User: What chemical problem does this site pose for an antibody Fv? The target is an ArsR family transcriptional regulator from Bacillota.

Target sequence: MGNEHNALACGNFIEDSIDFDFYKALFDPVRSKILVYIASSGKKSVNEIAENFTQDRSVISRHLDLMSRYGIISKTKINRYVFYEVNSTFILDKFEETTENLKRLLEITKSK

Starting design: VH: QVQLQESGPGLVAPSQSLSITCTVSGFSLTEYIVNWVRQPPGKGLEWLGMIRLFGATYYNSALKSRLSISKDNSKSQVFLKMNSLHTDDTARYYCARDYTGRLDYWGQGTTLTVSS VL: DIVLTQSPASLSASVGETVTITCRASGNIKNLLAWYQQKQGKSPQLLVYYASFLADGVPSRFSGSGSGTQYSLKINSLQPEDFGSYYCQHDRNYPYTFGGGTKLEIK

Modelled complex:
């Protein structure tokens, strides 16, 4: 790998190293407020969450489904009810993975 | 000096469970990831799984239903459990330190023989 | 899962020769490839990471190269201590996987 014109290689590496879709799912204005609510209030159902937001229940449900798909929250089904809670371990390890990948980038660029 | 040391039962009967402990020194489990790798006699290396810094685990796809990895940061120990042992699980089992995806320090390994 | 295929499976060479071992990935692994040496009866030791970076203390006669799905380990001027088994490993995604190994024997 040459060092004189590595900007494209570095840019491509950064794209692969940072899961931008995950962070877009995490840092949405509405979703971040939902996440903070669940983090401070504990395990909650869709109805319990929706009671604390101005958005329609269907909008809240779509946000929860998206966050669940990305691993930001976990869902548990008890009988007919679905409950959500923050997946702190996964979120923390996601930030750690990003840090790890940026360390790789630093090692690669430093050695040339 | 970085060291990893595996300790396990040596000989186990089929259908029983394996528990192996990796004890580390010279580094913290809050800073480095540990992987488990095995090697059947005369064969190649097979990745078993890992535990990330905050506890997320990842496993070999074929073995996932039988594997469990956990750790105790304060004791500097990482644990491998494998259920429903077969004679095919006879191997040397290693733990290895993972830094950015590379396994830079390995234990000496411990041999497990699965035999009736 | 990404499969790593090493070739050759075994190789005979004399001291002083240059050899090349290859590792082919079933998908693009973006240079996230490491090489390990395992001498008879010993634990593996890291040789190369990120496809081409030498680990500390590894002699400069070892070199790694490649990109995408094709990677190589080259050993110039073989020494007696270089005989043993060699494995590639990727960390592009989970699970990590190893290649099947290449046994390097003295001719």
């Amino acid at each position: 790998m040459g060092n004189e014109h590595n900007a494209l290689a570095c840019g491509n590496f950064i794209e692969d190293s940072i899961d931008f879709d995950f962070y877009k799912a995490l840092f949405d204005p509405v979703r971040s407020k939902i996440l903070v609510y669940i983090a401070s209030s504990g395990k909650k159902s869709v109805n319990e969450i929706a009671e604390n937001f101005t958005q329609d229940r269907s909008v809240i449900s779509r946000h929860l489904d998206l966050m669940s798909r990305y691993g930001i929250i976990s869902k548990t089904k008890i009988n007919r009810y679905v409950f959500y809670e923050v997946n702190s371990t996964f979120i923390l390890d996601k930030f750690e993975e990003t840090t790890e990948n940026l360390k790789r980038l630093l090692e690669i660029t430093k050695s040339k | 000096q970085v060291q990893l040391q595996e300790s396990g039962p040596g000989l186990v009967a089929p259908s029983q469970s394996l528990s192996i402990t990796c004890t580390v020194s010279g580094f913290s489990l809050t800073e480095y990831i540990v992987n488990w790798v095995r090697q059947p006699p005369g064969k190649g290396l097979e990745w078993l799984g890992m535990i990330r810094l905050f506890g997320a685990t990842y496993y070999n796809s074929a073995l996932k239903s039988r594997l469990s990895i956990s750790k105790d940061n304060s004791k500097s120990q990482v644990f491998l459990k494998m259920n429903s042992l077969h004679t095919d699980d006879t191997a040397r089992y290693y733990c290895a330190r993972d830094y950015t995806g590379r396994l830079d320090y390995w234990g000496q390994g411990t041999t497990l023989t699965v035999s009736s | 899962d990404i499969v790593l295929t090493q070739s050759p499976a075994s190789l005979s060479a004399s001291v002083g020769e240059t050899v090349t071992i290859t590792c082919r990935a079933s998908g693009n692994i973006k240079n996230l490839l490491a090489w390990y040496q395992q001498k008879q009866g010993k634990s593996p030791q890291l040789l190369v990471y990120y496809a081409s970076f030498l680990a500390d203390g590894v002699p400069s006669r070892f070199s790694g190269s490649g990109s995408g799905t094709q990677y190589s380990l080259k050993i110039n001027s073989l020494q007696p201590e270089d005989f043993g088994s060699y494995y590639c490993q990727h960390d592009r995604n989970y699970p990590y996987t190893f290649g099947g190994g290449t046994k390097l024997e003295i001719k």

Expert: The site is helical and crowded with acids, yet also holds basic and hydrophobic side chains, so a binder must match mixed charges while covering nonpolar surface. The target's D93, E96, E97 and E100 face the heavy chain (HC), while D16 and I108 face the light chain (LC); R104 and E107 meet both. Binder residues carry HC or LC, target residues have no prefix, and numbering is sequential along each chain.

All structures and effects on binding here come from computation, not experiment. Each round is compared with the reference, the best design so far.

User: What does HC G55R with LC D91F do?

Expert: It gives a predicted gain and becomes the reference. In CDR-L3, LC F91 trades the aspartate's salt bridge with R104 for packing and a backbone hydrogen bond. Arginine's long, flat side chain may suit an aromatic neighbor. In CDR-H2, HC R55 loses glycine's backbone bond to D93 and finds no lasting partner, while HC Y58 gains a hydrogen bond to E97. Neither substitution is tested alone.

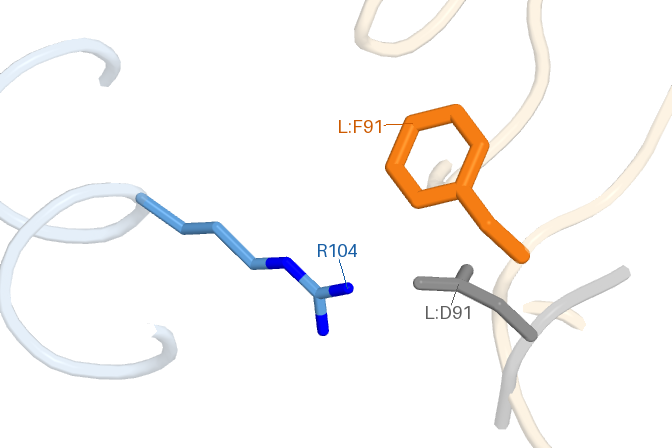
LC D91F beside R104, with the old side chain gray, the new one orange and target residues blue. Each close-up shows one of several predicted models, with close polar atoms joined by dashes; the text follows the consensus of the predictions, so the two can differ.

User: How about HC G101Y with LC L32F/Y49K?

Expert: Predicted binding is weaker. HC Y101 in CDR-H3 reaches E100, N101 and R104, LC F32 still lies against R104, and framework residue LC K49 pairs with E107. However, HC T100 loses its backbone bond to R104, and HC A56 and HC Y58 lose their contacts. The added bulk may displace an existing fit.

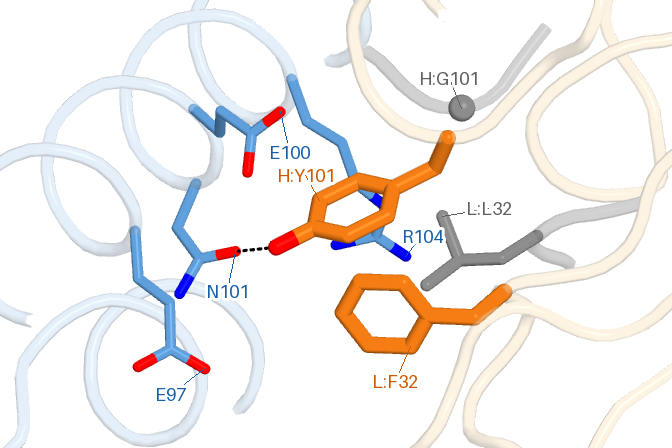
HC G101Y and LC L32F with E97, E100, N101 and R104.

User: And HC L53I/F54H in CDR-H2?

Expert: The pair underperforms in silico. HC I53 rests on E96 as leucine does. HC H54 keeps L92 and adds packing and a backbone bond at D93, but gives up E96. A smaller, more polar ring may cover this patch less well.

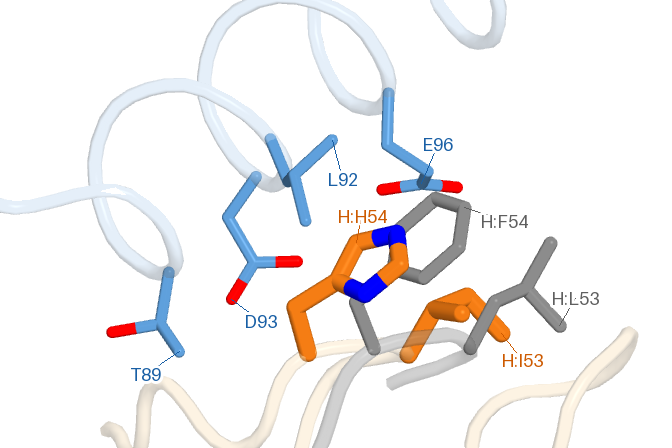
HC L53I/F54H with T89, L92, D93 and E96.

User: What comes of LC F53L/F91Y?

Expert: The modelled interface deteriorates. In CDR-L2, LC L53 leaves E107 and I108 for S111. LC Y91 stays against R104 without the backbone bond, and LC Y50 loses its hold on R104 and E107. The aromatic residues here may support one another.

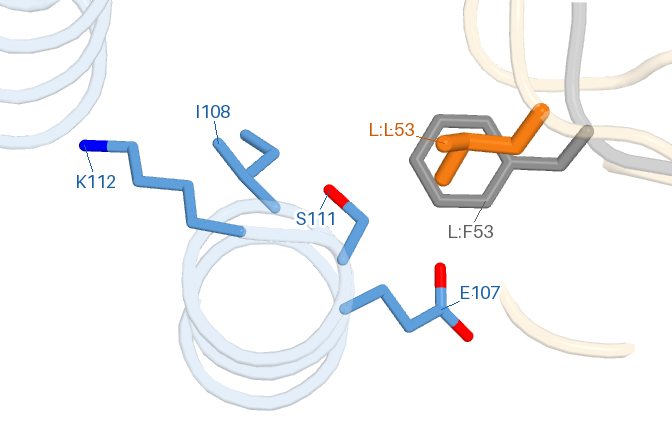
LC F53L with E107, I108, S111 and K112.

User: What about LC L32E/Y50W?

Expert: The predicted loss is large. LC E32 in CDR-L1 replaces packing on R104 with a salt bridge. LC W50 keeps most of tyrosine's contacts, but LC F53 leaves I108 and HC R52 loses its salt bridge with E100. New heavy-chain backbone bonds do not compensate. R104 may prefer nonpolar cover, though the bulkier tryptophan could also be responsible.

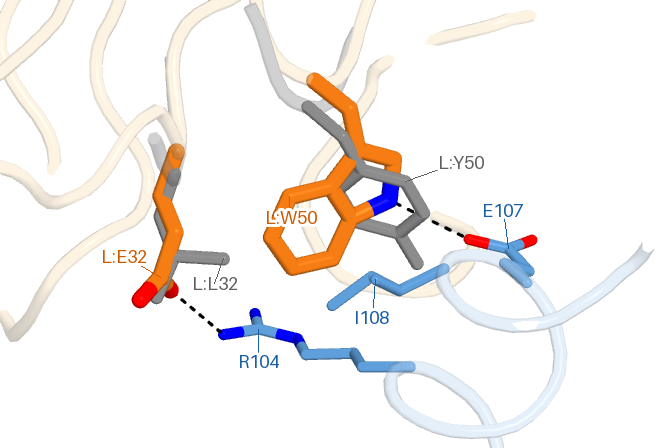
LC L32E/Y50W with R104, E107 and I108.

User: How does HC L53I/Y58V/R102N fare?

Expert: It is predicted to be very damaging. HC I53 adds a backbone bond to E96, but HC V58 cannot hydrogen-bond to E97 as tyrosine does, and HC N102 in CDR-H3 drops the salt bridge with E107. LC Y50 also loses its bond to E107, so neglect of these acids is a plausible cause.

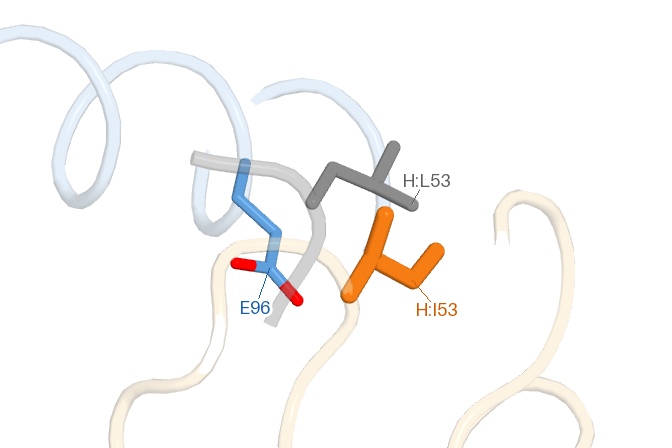
HC L53I beside E96.

User: What happens with LC F53Y/F91E?

Expert: Predicted binding is much weaker. LC Y53 exchanges packing on E107 and I108 for a hydrogen bond to the I108 backbone, and LC Y50 slips off I108. LC E91 hardly reaches R104, despite its opposite charge. Lost nonpolar contact probably matters at both spots.

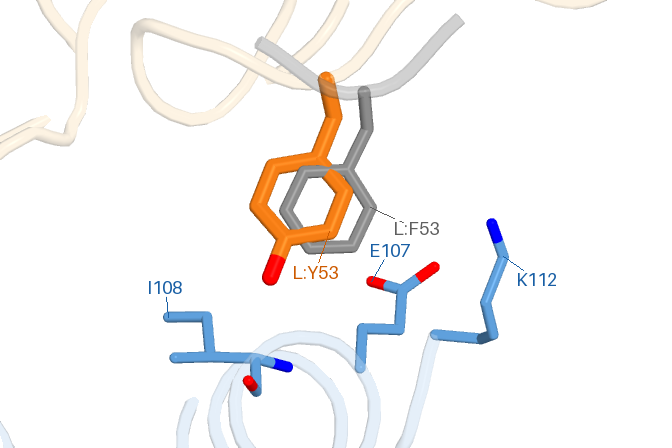
LC F53Y with E107, I108 and K112.

User: And HC R52E/T100S with LC F53L?

Expert: This underperforms badly in silico, and no reliable pose emerges, so the new contacts are unknown. In the reference, HC R52 pairs with E96 and E100, which would be expected to repel a glutamate. The other substitutions trim side chains that lie against E100 and R104 (HC T100) or E107 and I108 (LC F53).

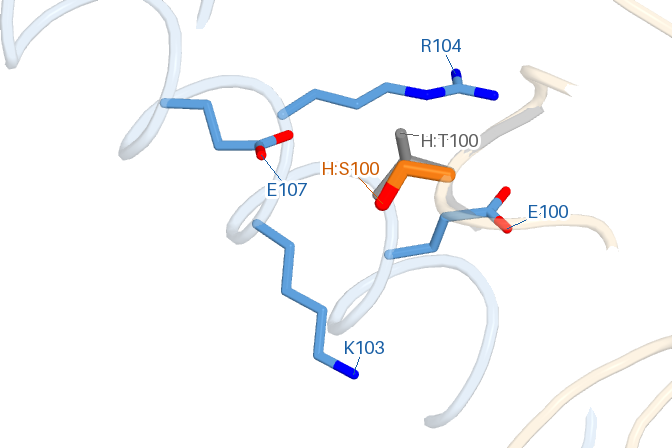
HC T100S laid onto the reference pose, with E100, K103, R104 and E107.

User: What does HC R52V with LC K30S/F53Y give?

Expert: A large predicted loss. HC V52 touches E96 but cannot replace arginine's salt bridges, LC S30 in CDR-L1 gives up lysine's pairing with D16, and LC Y53 only grazes E107 and I108. Removing positive charges from an acidic surface is the likely cost.

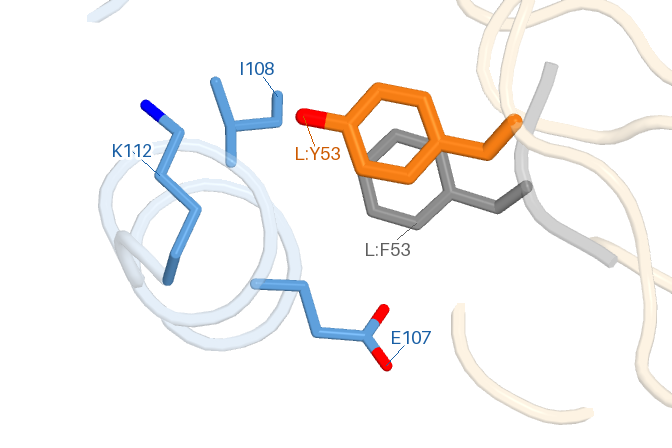
LC F53Y with E107, I108 and K112.

User: How about HC L53G/Y99R/R102S?

Expert: The design underperforms in silico. HC R99, replacing a tyrosine that scarcely meets the target, takes over the E107 salt bridge that HC S102 abandons. HC G53 bonds to E96 through its backbone but loses leucine's packing, and HC Y58 lets go of E97. Relocating the charge apparently cannot offset these losses.

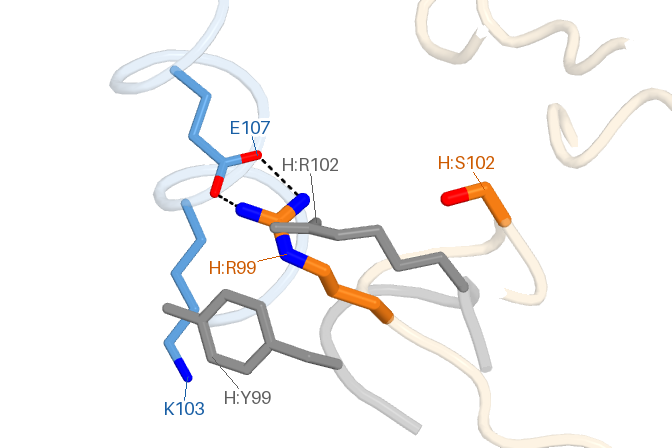
HC Y99R/R102S with K103 and E107.

User: What is the effect of HC L53I/T100H?

Expert: Predicted binding falls sharply, and the complex cannot be placed with confidence. In the reference, HC T100 nestles against E100 and R104 and bonds to R104 through its backbone. Histidine may be too bulky there, but without a trustworthy pose that remains a guess.

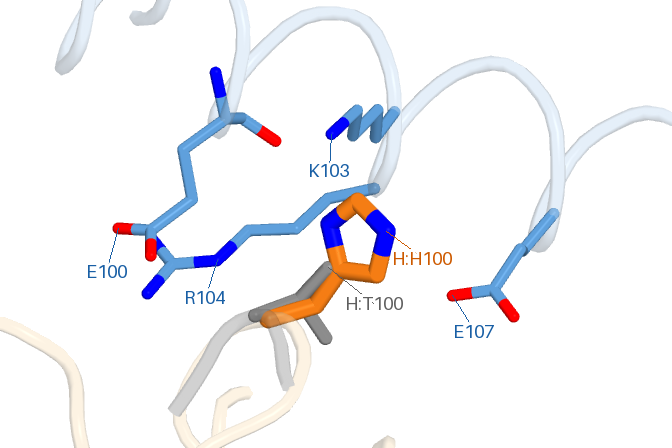
HC T100H laid onto the reference pose, with E100, K103, R104 and E107.

User: And HC L53N with LC F91D/Y96R?

Expert: The combination is predicted to be damaging. HC N53 adds hydrogen bonds to E96, though HC Y58 loses E97. LC D91 restores the original salt bridge with R104 at the expense of the ring's packing, while LC R96 in CDR-L3 brings a positive charge near that same arginine. Repulsion and lost cover could both contribute.

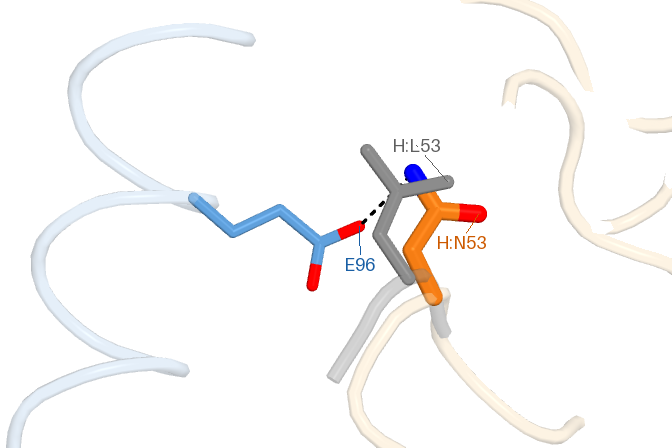
HC L53N beside E96.

User: What about HC L53N/G101Q/R102H?

Expert: It produces a large predicted loss, with no dependable pose to read contacts from. Histidine is mostly neutral and would poorly replace the salt bridge from HC R102 to E107. Glutamine also adds bulk where HC G101 just brushes E100 and R104.

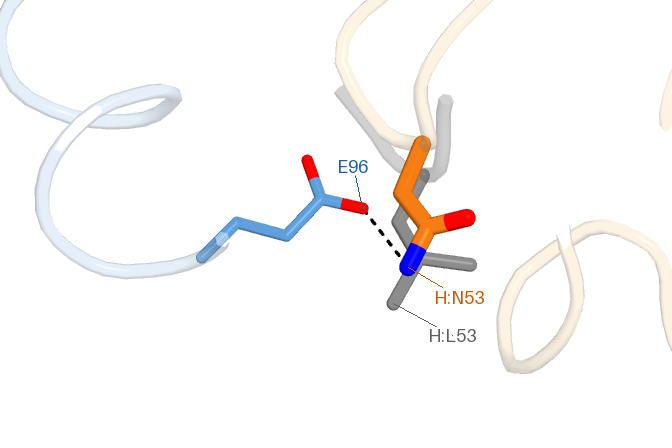
HC L53N beside E96.

User: How does HC I33P/L53I with LC Y94K do?

Expert: The modelled interface improves, and this design becomes the reference. HC I53 keeps its packing on E96, and both it and HC F54 gain backbone bonds to that residue, while HC Y58 switches from E97 to D93. HC P33 in CDR-H1 remains marginal to the interface. LC K94 in CDR-L3, replacing a tyrosine with no lasting contact, just reaches E97 and E100.

Proline may settle the loops, and lysine may complement the acids. HC L53I also appears in losing designs, so it cannot take the credit alone.

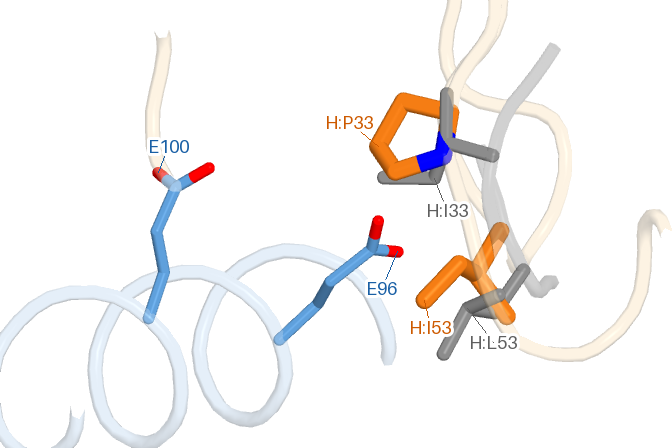
HC I33P/L53I with E96 and E100.

User: What follows from HC R102L with LC F91Y/K94E?

Expert: Predicted binding is far weaker. HC L102 forfeits the E107 salt bridge, although HC Y99 picks up a hydrogen bond there. LC Y91 preserves phenylalanine's contacts, but LC L32 loses F13 and R104. LC E94 has no steady partner and may be repelled by the nearby acids.

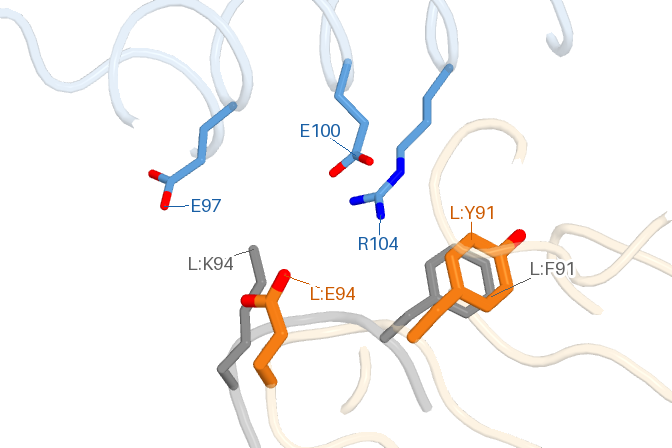
LC F91Y/K94E with E97, E100 and R104.

User: And HC Y58L with LC F53L/F91L?

Expert: The modelled interface deteriorates markedly. HC L58 loses the hydrogen bond to D93, LC L53 moves from I108 to S111, and LC L91 keeps the backbone bond to R104 but not the packing. LC K94 gains a salt bridge with E100 as HC R52 loses its own. Leucine seems a poor stand-in for these rings, at least collectively.

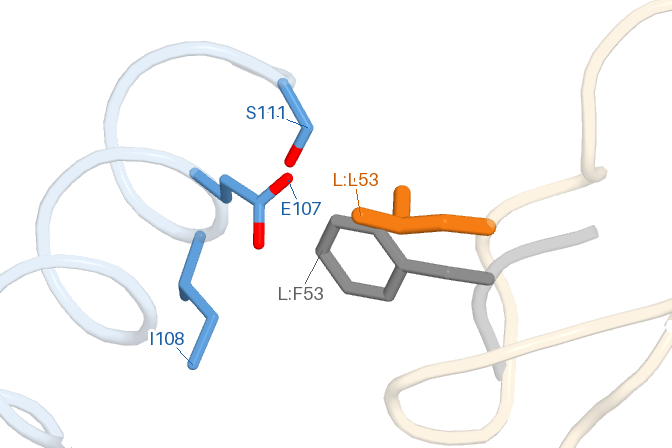
LC F53L with E107, I108 and S111.

User: Which design is best overall?

Expert: The one carrying HC I33P/L53I/G55R and LC D91F/Y94K. It far outperforms the start in silico, and its interface is predicted with confidence.

Final design: VH: QVQLQESGPGLVAPSQSLSITCTVSGFSLTEYPVNWVRQPPGKGLEWLGMIRIFRATYYNSALKSRLSISKDNSKSQVFLKMNSLHTDDTARYYCARDYTGRLDYWGQGTTLTVSS VL: DIVLTQSPASLSASVGETVTITCRASGNIKNLLAWYQQKQGKSPQLLVYYASFLADGVPSRFSGSGSGTQYSLKINSLQPEDFGSYYCQHFRNKPYTFGGGTKLEIK

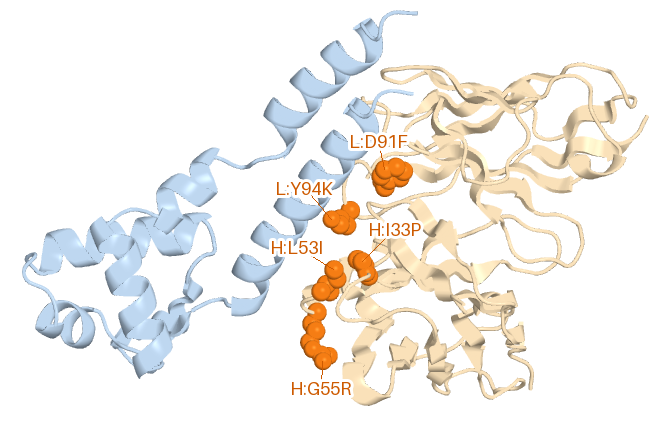
The whole final complex, with the target pale blue, the binder pale orange and side chains that differ from the start as orange spheres.

User: What does this target want from a binder?

Expert: The predictions favor positive charges facing its acids: HC R52 at D93, E96 and E100, HC R102 at E107, and LC K30 and LC R92 at D16. Around R104 they favor nonpolar cover from LC F91 and LC L32, alongside compact HC T100 and HC G101. Aromatic rings serve elsewhere too, with HC F54 on L92 and E96, and LC Y50 and LC F53 on I108. The tyrosines HC Y58 and LC Y50 supply hydrogen bonds to D93 and E107, and HC I53 packs against E96.

The predictions argue against removing those positive charges, enlarging the middle of CDR-H3, exchanging the rings for leucine, or trading packing on R104 for an acidic partner. Because every round combines substitutions, each single-position preference remains an inference.